Nanobody substitutions against an archaeal ACT domain-containing protein

The target is an ACT domain-containing protein from Archaea: MTADSETKEIKITPVGLDEQRKPIKLRITMEDAPGSLAKIASTFGSLGISLMYGESVIIEKEKKAMWTVISPTPDISLDELEQKLKDEGDALNVEVVPL

The starting nanobody, numbered sequentially along its chain, is: EVQLQASGGGLVQAGGSLRLSCAASGRTDSLQLMAWFRQAPGKEREFVTAINLLGGGTSYTDSVKGRFTISRDNAKNTVYLEMNSLKPEDTAVYYCATSHRFRLGIPPPPSFMDYWGQGTQVTVSS

This is the structural model for those sequences.
Amino acid sequence: MTADSETKEIKITPVGLDEQRKPIKLRITMEDAPGSLAKIASTFGSLGISLMYGESVIIEKEKKAMWTVISPTPDISLDELEQKLKDEGDALNVEVVPL
Amino acid sequence: EVQLQASGGGLVQAGGSLRLSCAASGRTDSLQLMAWFRQAPGKEREFVTAINLLGGGTSYTDSVKGRFTISRDNAKNTVYLEMNSLKPEDTAVYYCATSHRFRLGIPPPPSFMDYWGQGTQVTVSS
């Protein structure tokens, strides 16, 4: 633990905390129909996942929409998350994308 | 297309209470965030509070925490703002707004919102 003329602090940095808690970004494709977004959101809720950001856009009116979300790192694997979103949320596609 | 109708404003003495309502109609099933902003005479429109329409999470600007409560009606596309312990500095036109996006942790700027209501006047007298 040192201080010098350029840096005057003792560094106790939680090593790996940002990486262990690094959020993930997902693009989720669904049917553009009433209730579709709510069903996918409900799946995240049943998994205890509080999303940090969400944005929906219509890809093809009355057929396809996309929901882009930022999620904390889930306690389950990404494969398990994708499967639950498809099975319980009726997601058509789930893609992890760069932040 | 989404239309927002804000109501419930009025004149109240300092320390009093008011309840504002914001009803959304039209294509509402993709909305993710409802928020209240306010604009006092001669000032910029500022964020007051927001609620996540999918999960119910709320946020408040510091000056209203503990005094204001945002909530929504489970049966309708309506949010409410309960305003208690009102102060003269709360005097403003209150606007509800909504967005196809949501975020946590950082108050949304006005540009984050896709649709705006006409506003309702709140006046708090000394």
């Amino acid at each position: 633990m040192t201080a010098d003329s350029e840096t005057k602090e003792i560094k106790i940095t939680p090593v790996g905390l940002d990486e262990q808690r690094k959020p993930i970004k997902l693009r989720i494709t669904m049917e553009d129909a009433p209730g579709s977004l709510a069903k996918i959101a409900s799946t995240f809720g049943s998994l205890g996942i509080s999303l940090m950001y969400g944005e929906s856009v219509i890809i093809e009116k009355e057929k396809k929409a996309m929901w882009t979300v930022i999620s904390p790192t889930p306690d389950i694997s990404l494969d398990e998350l994708e499967q639950k979103l498809k099975d319980e949320g009726d997601a058509l596609n789930v893609e992890v994308v760069p932040l | 297309e989404v239309q927002l109708q804000a109501s419930g404003g009025g004149l109240v003495q300092a320390g009093g209470s008011l309840r504002l309502s914001c009803a959304a109609s039209g294509r509402t099933d993709s909305l993710q965030l409802m928020a209240w902003f306010r604009q006092a005479p001669g000032k910029e429109r500022e964020f007051v509070t927001a609620i996540n329409l999918l999960g119910g999470g709320t946020s408040y600007t510091d000056s209203v925490k503990g005094r204001f409560t945002i909530s929504r009606d489970n049966a309708k596309n309506t949010v409410y703002l309960e305003m208690n312990s009102l102060k003269p500095e709360d005097t403003a036109v209150y606007y509800c707004a909504t967005s196809h996006r949501f975020r946590l942790g950082i108050p949304p700027p006005p540009s984050f919102m896709d649709y705006w209501g006409q506003g309702t006047q709140v006046t708090v007298s000394s």

Every structure and change in binding described here is a computational prediction, unconfirmed by experiment.

What does Gln32→His do in the binder's CDR1? Predicted affinity is essentially unchanged. Glutamine lies against the target's Leu37 and Trp67 and hydrogen-bonds to Ser56 and Trp67. Histidine keeps the bond to Trp67 and touches Gly54 and Ser56, while the binder's Ser30 gains a backbone hydrogen bond to Ser56. Another polar side chain apparently serves here, and the starting design remains the template for further substitutions.

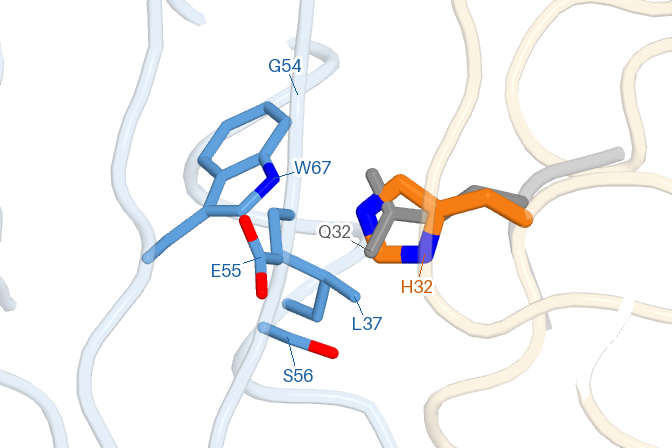
Gln32→His near the target's Leu37, Ser56 and Trp67, with the old side chain gray, the new one orange and target residues blue. Each close-up shows one of several predicted models, with close polar atoms joined by dashes; the description keeps to bonds found in a majority of the models.

How does Leu54→Lys in CDR2 fare? It is predicted to diminish binding sharply. Leucine nestles against the target's helical Leu37 and Ala41 and against Trp67 on a strand. The lysine design cannot be placed reliably on the target, but a charge probably suits this nonpolar patch poorly. Leucine stays.

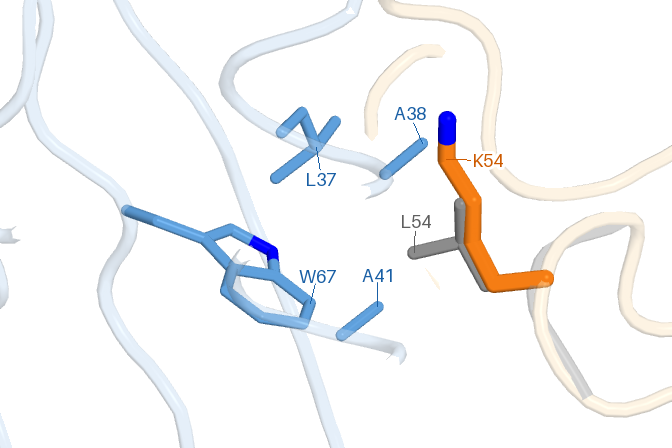
Leu54→Lys overlaid on the template's pose, near the target's Leu37, Ala41 and Trp67.

What follows from Phe102→Ser in CDR3? Predicted affinity is much lower. Phenylalanine rests on the target's Leu51, Tyr53 and Gly54, and its backbone hydrogen-bonds to that of Gly54. Serine yields no dependable model of the complex. It could in principle make the same backbone bond, so the missing ring is the likelier cause.

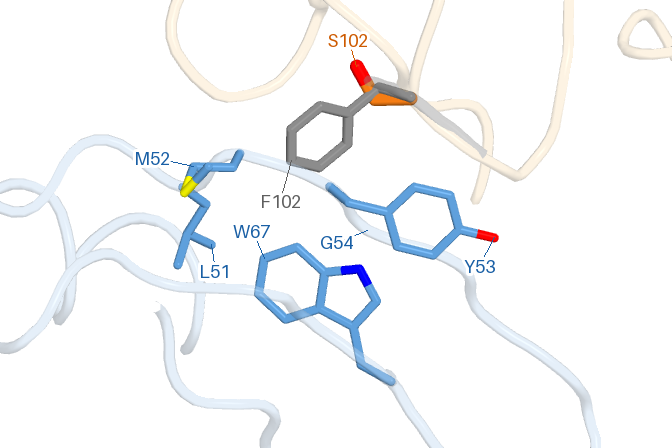
Phe102→Ser overlaid on the template's pose, near the target's Leu51, Tyr53 and Gly54.

And Arg101→Tyr, one position earlier? This substitution is predicted to diminish binding greatly. Arginine lies along the target's Glu55, whereas the tyrosine design's position is uncertain. A flexible, positive side chain may suit that acidic neighbor better than a rigid ring, although no salt bridge is modelled. The template is unchanged.

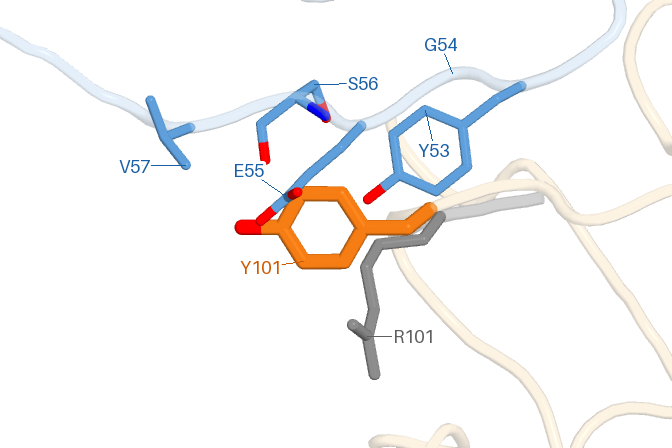
Arg101→Tyr overlaid on the template's pose, beside the target's strand from Tyr53 to Val57.

What happens with Asp29→Tyr in CDR1? Predicted affinity is much higher. Aspartate touches only the target's Pro34, while tyrosine spreads over the loop of Asp32, Ala33 and Pro34 and hydrogen-bonds to Asp32. The ring probably supplies a broad contact surface, and a negative charge near an acidic residue is removed. This design becomes the template.

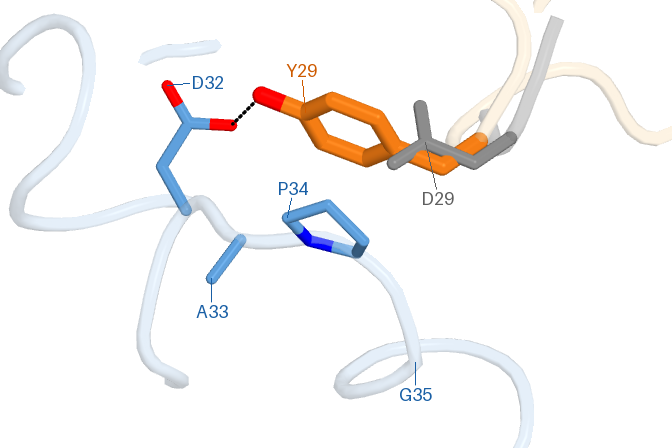
Asp29→Tyr beside the target's Asp32, Ala33 and Pro34.

What is the effect of Leu54→Gly? Predicted affinity is far lower. Glycine has no side chain to cover the target's Leu37, Ala41 and Trp67 as leucine does, and no trustworthy arrangement emerges. Taken with lysine, this suggests that the position needs nonpolar bulk as well as an absence of charge. Leucine is retained.

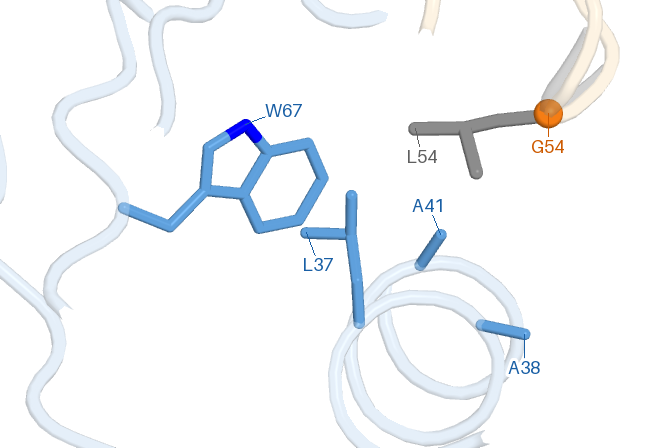
Leu54→Gly near the target's Leu37, Ala41 and Trp67.

How does the charge reversal Arg103→Glu in CDR3 turn out? Predicted affinity hardly moves. Arginine only grazes the target's Met52 and Tyr53, and glutamate settles against Tyr53. Charge seems to matter little at this peripheral position, and the template keeps arginine.

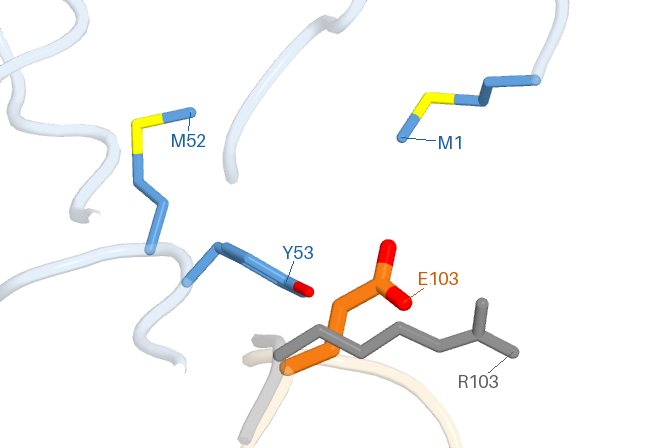
Arg103→Glu near the target's Met52 and Tyr53.

What comes of Ser30→Asp in CDR1? It is predicted to boost binding. Serine and aspartate both just brush the target's Leu37 and Ser56, so the contacts do not explain the gain. Asp30 joins Tyr29 in the template.

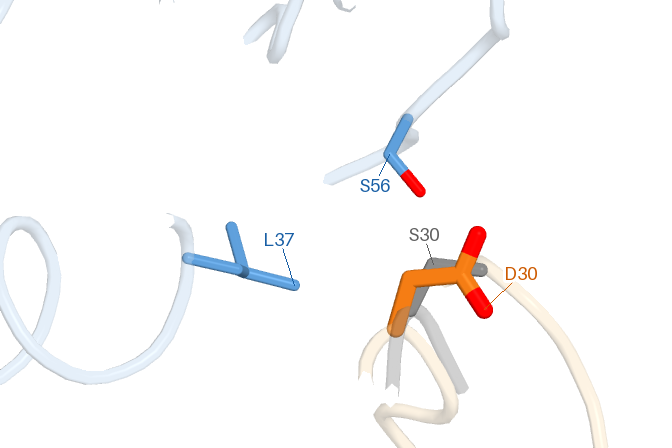
Ser30→Asp near the target's Leu37 and Ser56.

What does Arg27→Phe do in the same loop? Predicted affinity is markedly lower. Arginine forms a salt bridge with the target's Asp32 and leans on Ile58. Phenylalanine makes no lasting contact, and the binder's Leu104 also loses its packing against the target's Met52. Arginine's reach and positive charge appear important, and it stays.

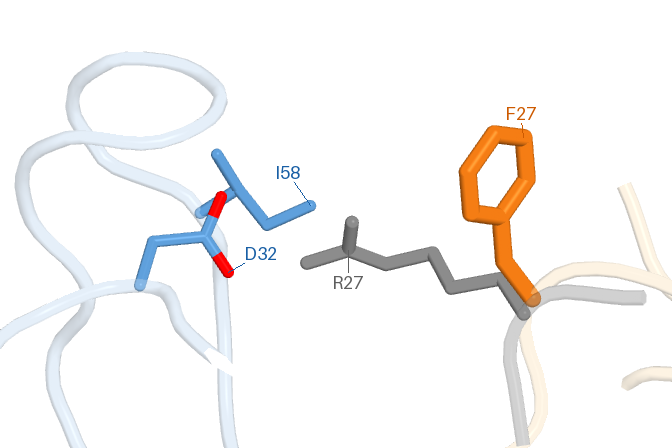
Arg27→Phe near the target's Asp32 and Ile58.

How does Arg103→Ile compare with the template? Predicted affinity is about the same. Where arginine skims the target's Met52 and Tyr53, isoleucine meets Ile10, Ile12 and Tyr53. The added nonpolar contact brings no clear benefit, so the substitution is not carried forward.

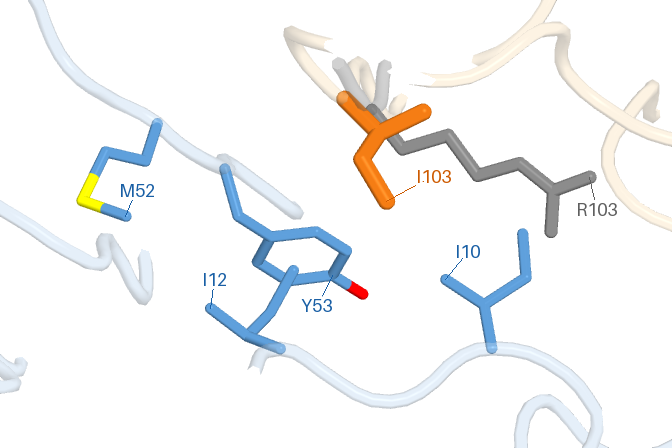
Arg103→Ile near the target's Ile10, Ile12, Met52 and Tyr53.

What does Phe102→Ser do now that the template carries Tyr29 and Asp30? It is again predicted to diminish binding severely. Without the ring that covers the target's Leu51, Tyr53 and Gly54, the complex has no reliable model. The CDR1 changes apparently cannot compensate, and phenylalanine remains.

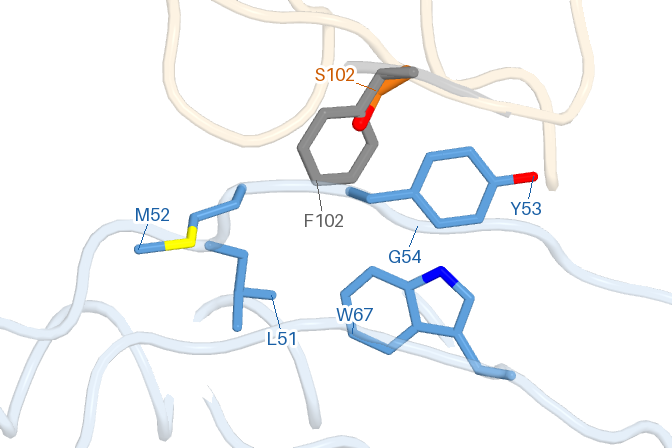
Phe102→Ser overlaid on the current template's pose, near the target's Leu51, Tyr53 and Gly54.

What about Asp30→Tyr? There is little change in predicted affinity. Aspartate scarcely reaches the target, while tyrosine contacts its Met30, Asp32, Leu37, Ile58 and Ala65 and hydrogen-bonds to Asp32. Why this larger footprint gives no advantage is unclear. The template keeps Asp30.

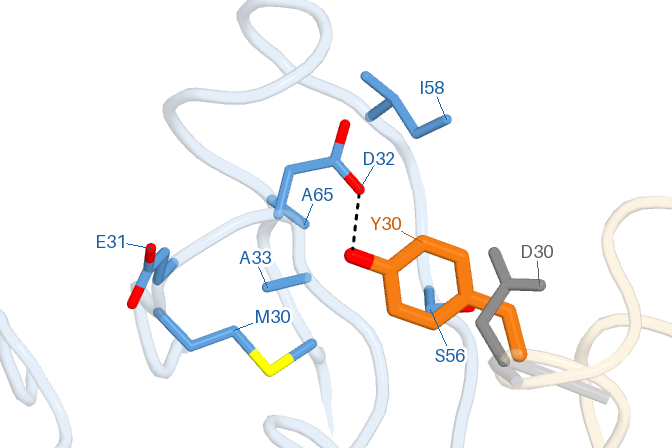
Asp30→Tyr near the target's Met30, Asp32, Ile58 and Ala65.

How does Tyr29→Arg fare? Predicted affinity is far lower. Like tyrosine, arginine lies against the target's Ala33 and Pro34. It replaces tyrosine's hydrogen bond with one to the backbone of Asp32 and adds salt bridges to Asp32 and Glu62. These contacts look favorable and do not account for the loss, though exposed salt bridges may be worth less than a ring fitted against proline. Tyrosine stays.

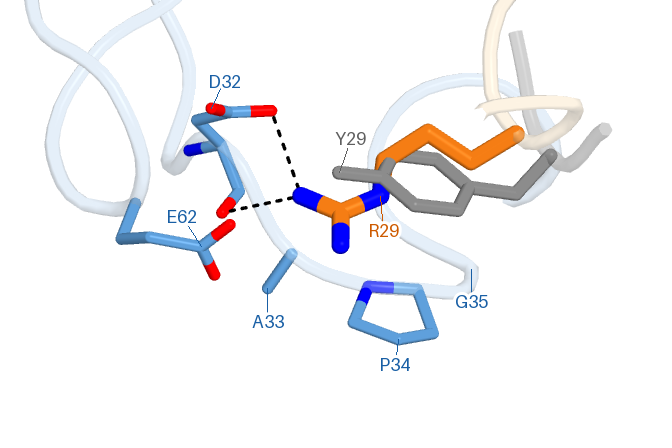
Tyr29→Arg near the target's Asp32, Ala33, Pro34 and Glu62.

What results from Leu104→Glu in CDR3? Predicted affinity is higher. Both residues rest against the target's Met52 and share a backbone-to-backbone hydrogen bond with it. Such a bond does not require a particular side chain, which may explain why glutamate is tolerated, but the contacts give no reason for the improvement. Glu104 enters the template.

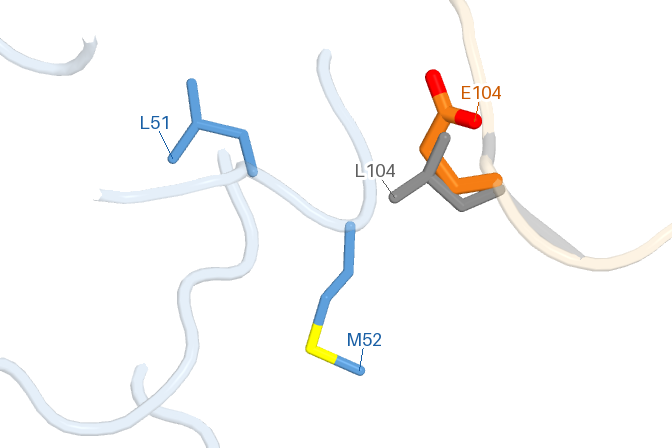
Leu104→Glu beside the target's Leu51 and Met52.

What happens when the binder takes Gln32→Leu? The substitution is predicted to diminish binding substantially. Leucine touches the target's Leu37, Gly54, Glu55 and Trp67 but cannot make glutamine's side-chain hydrogen bonds to Ser56 and Trp67. Elsewhere, the binder's Phe112 loses contact with the target's Tyr53, while Asp30 gains a backbone hydrogen bond to Ser56 and Arg27 is no longer near the target's like-charged Lys61. Since histidine kept the Trp67 bond and was tolerated, that bond may be what matters. Glutamine remains.

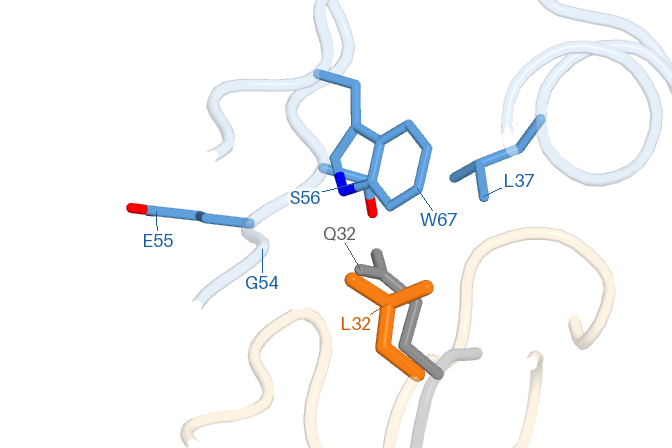
Gln32→Leu near the target's Leu37, Gly54, Ser56 and Trp67.

What does restoring the original residue with Tyr29→Asp do? Predicted affinity is much lower. The hydrogen bond to the target's Asp32 and the contact with Ala33 disappear, leaving only Pro34. Tyrosine thus appears to remain important even with Asp30 and Glu104 present, and it is kept.

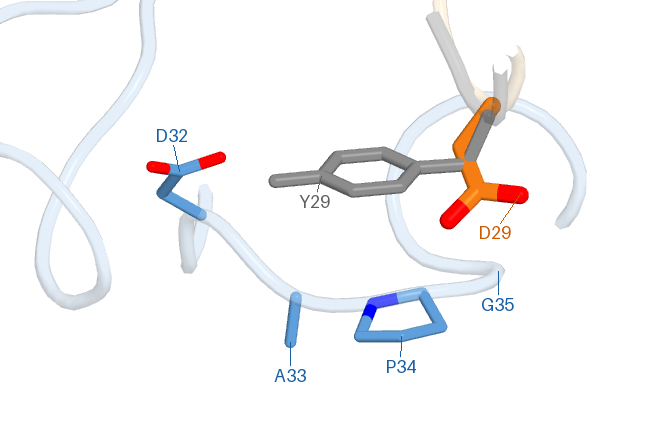
Tyr29→Asp beside the target's Asp32, Ala33 and Pro34.

And Tyr29→Ser? This too is predicted to diminish binding strongly. Serine, like aspartate, reaches only the target's Pro34. Because serine is neutral, removing the negative charge is unlikely to be the whole of tyrosine's advantage. Its ring and far-reaching hydroxyl probably matter, and the template stands.

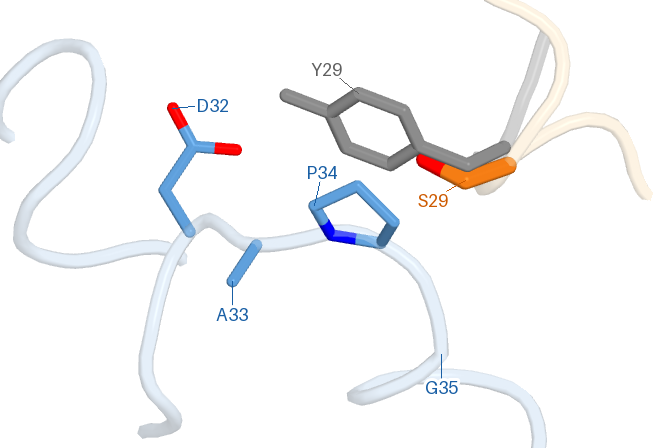
Tyr29→Ser beside the target's Asp32, Ala33 and Pro34.

The best design combines Asp29→Tyr, Ser30→Asp and Leu104→Glu. Its interface is modelled with confidence, and its predicted affinity is much higher than that of the starting nanobody.

Its sequence is: EVQLQASGGGLVQAGGSLRLSCAASGRTYDLQLMAWFRQAPGKEREFVTAINLLGGGTSYTDSVKGRFTISRDNAKNTVYLEMNSLKPEDTAVYYCATSHRFREGIPPPPSFMDYWGQGTQVTVSS

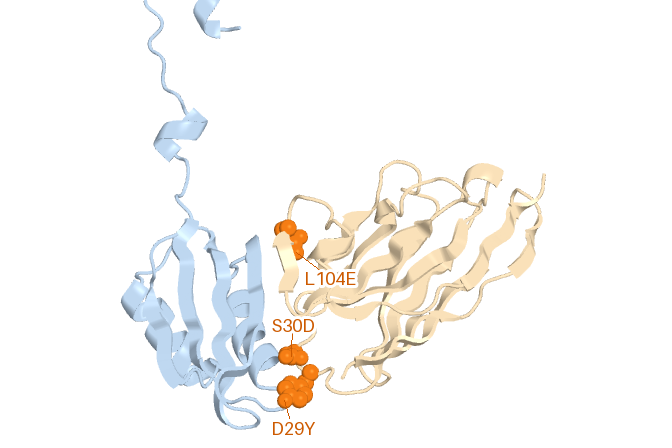
The final complex, with the target pale blue, the binder pale orange and side chains that differ from the start shown as orange spheres.

For this target, the predictions favor a binder whose CDR3 runs along a strand, with backbone hydrogen bonds from His100, Phe102 and Glu104 to the target's Ser56, Gly54 and Met52. They favor an aromatic ring at binder position 102 over the target's Leu51, Tyr53 and Gly54, and arginine at 101 beside its Glu55. The binder's Phe112 also touches the target's Tyr53, though it is never varied. In CDR2, position 54 calls for nonpolar bulk against the target's Leu37, Ala41 and Trp67.

In CDR1, the predictions favor Arg27 and Tyr29 engaging the target's Asp32 loop, and a hydrogen-bonding glutamine or histidine at binder position 32 facing the target's Trp67. Aspartate or tyrosine suits position 30 and glutamate suits 104, for reasons the contacts leave open, while 103 accepts varied chemistry.

The substitutions to avoid, by these predictions, are small residues at binder positions 29, 54 and 102, a positive charge at 29 or 54, aromatic replacements for Arg27 and Arg101, and a purely nonpolar side chain at 32. Extra contacts alone do not ensure higher predicted affinity.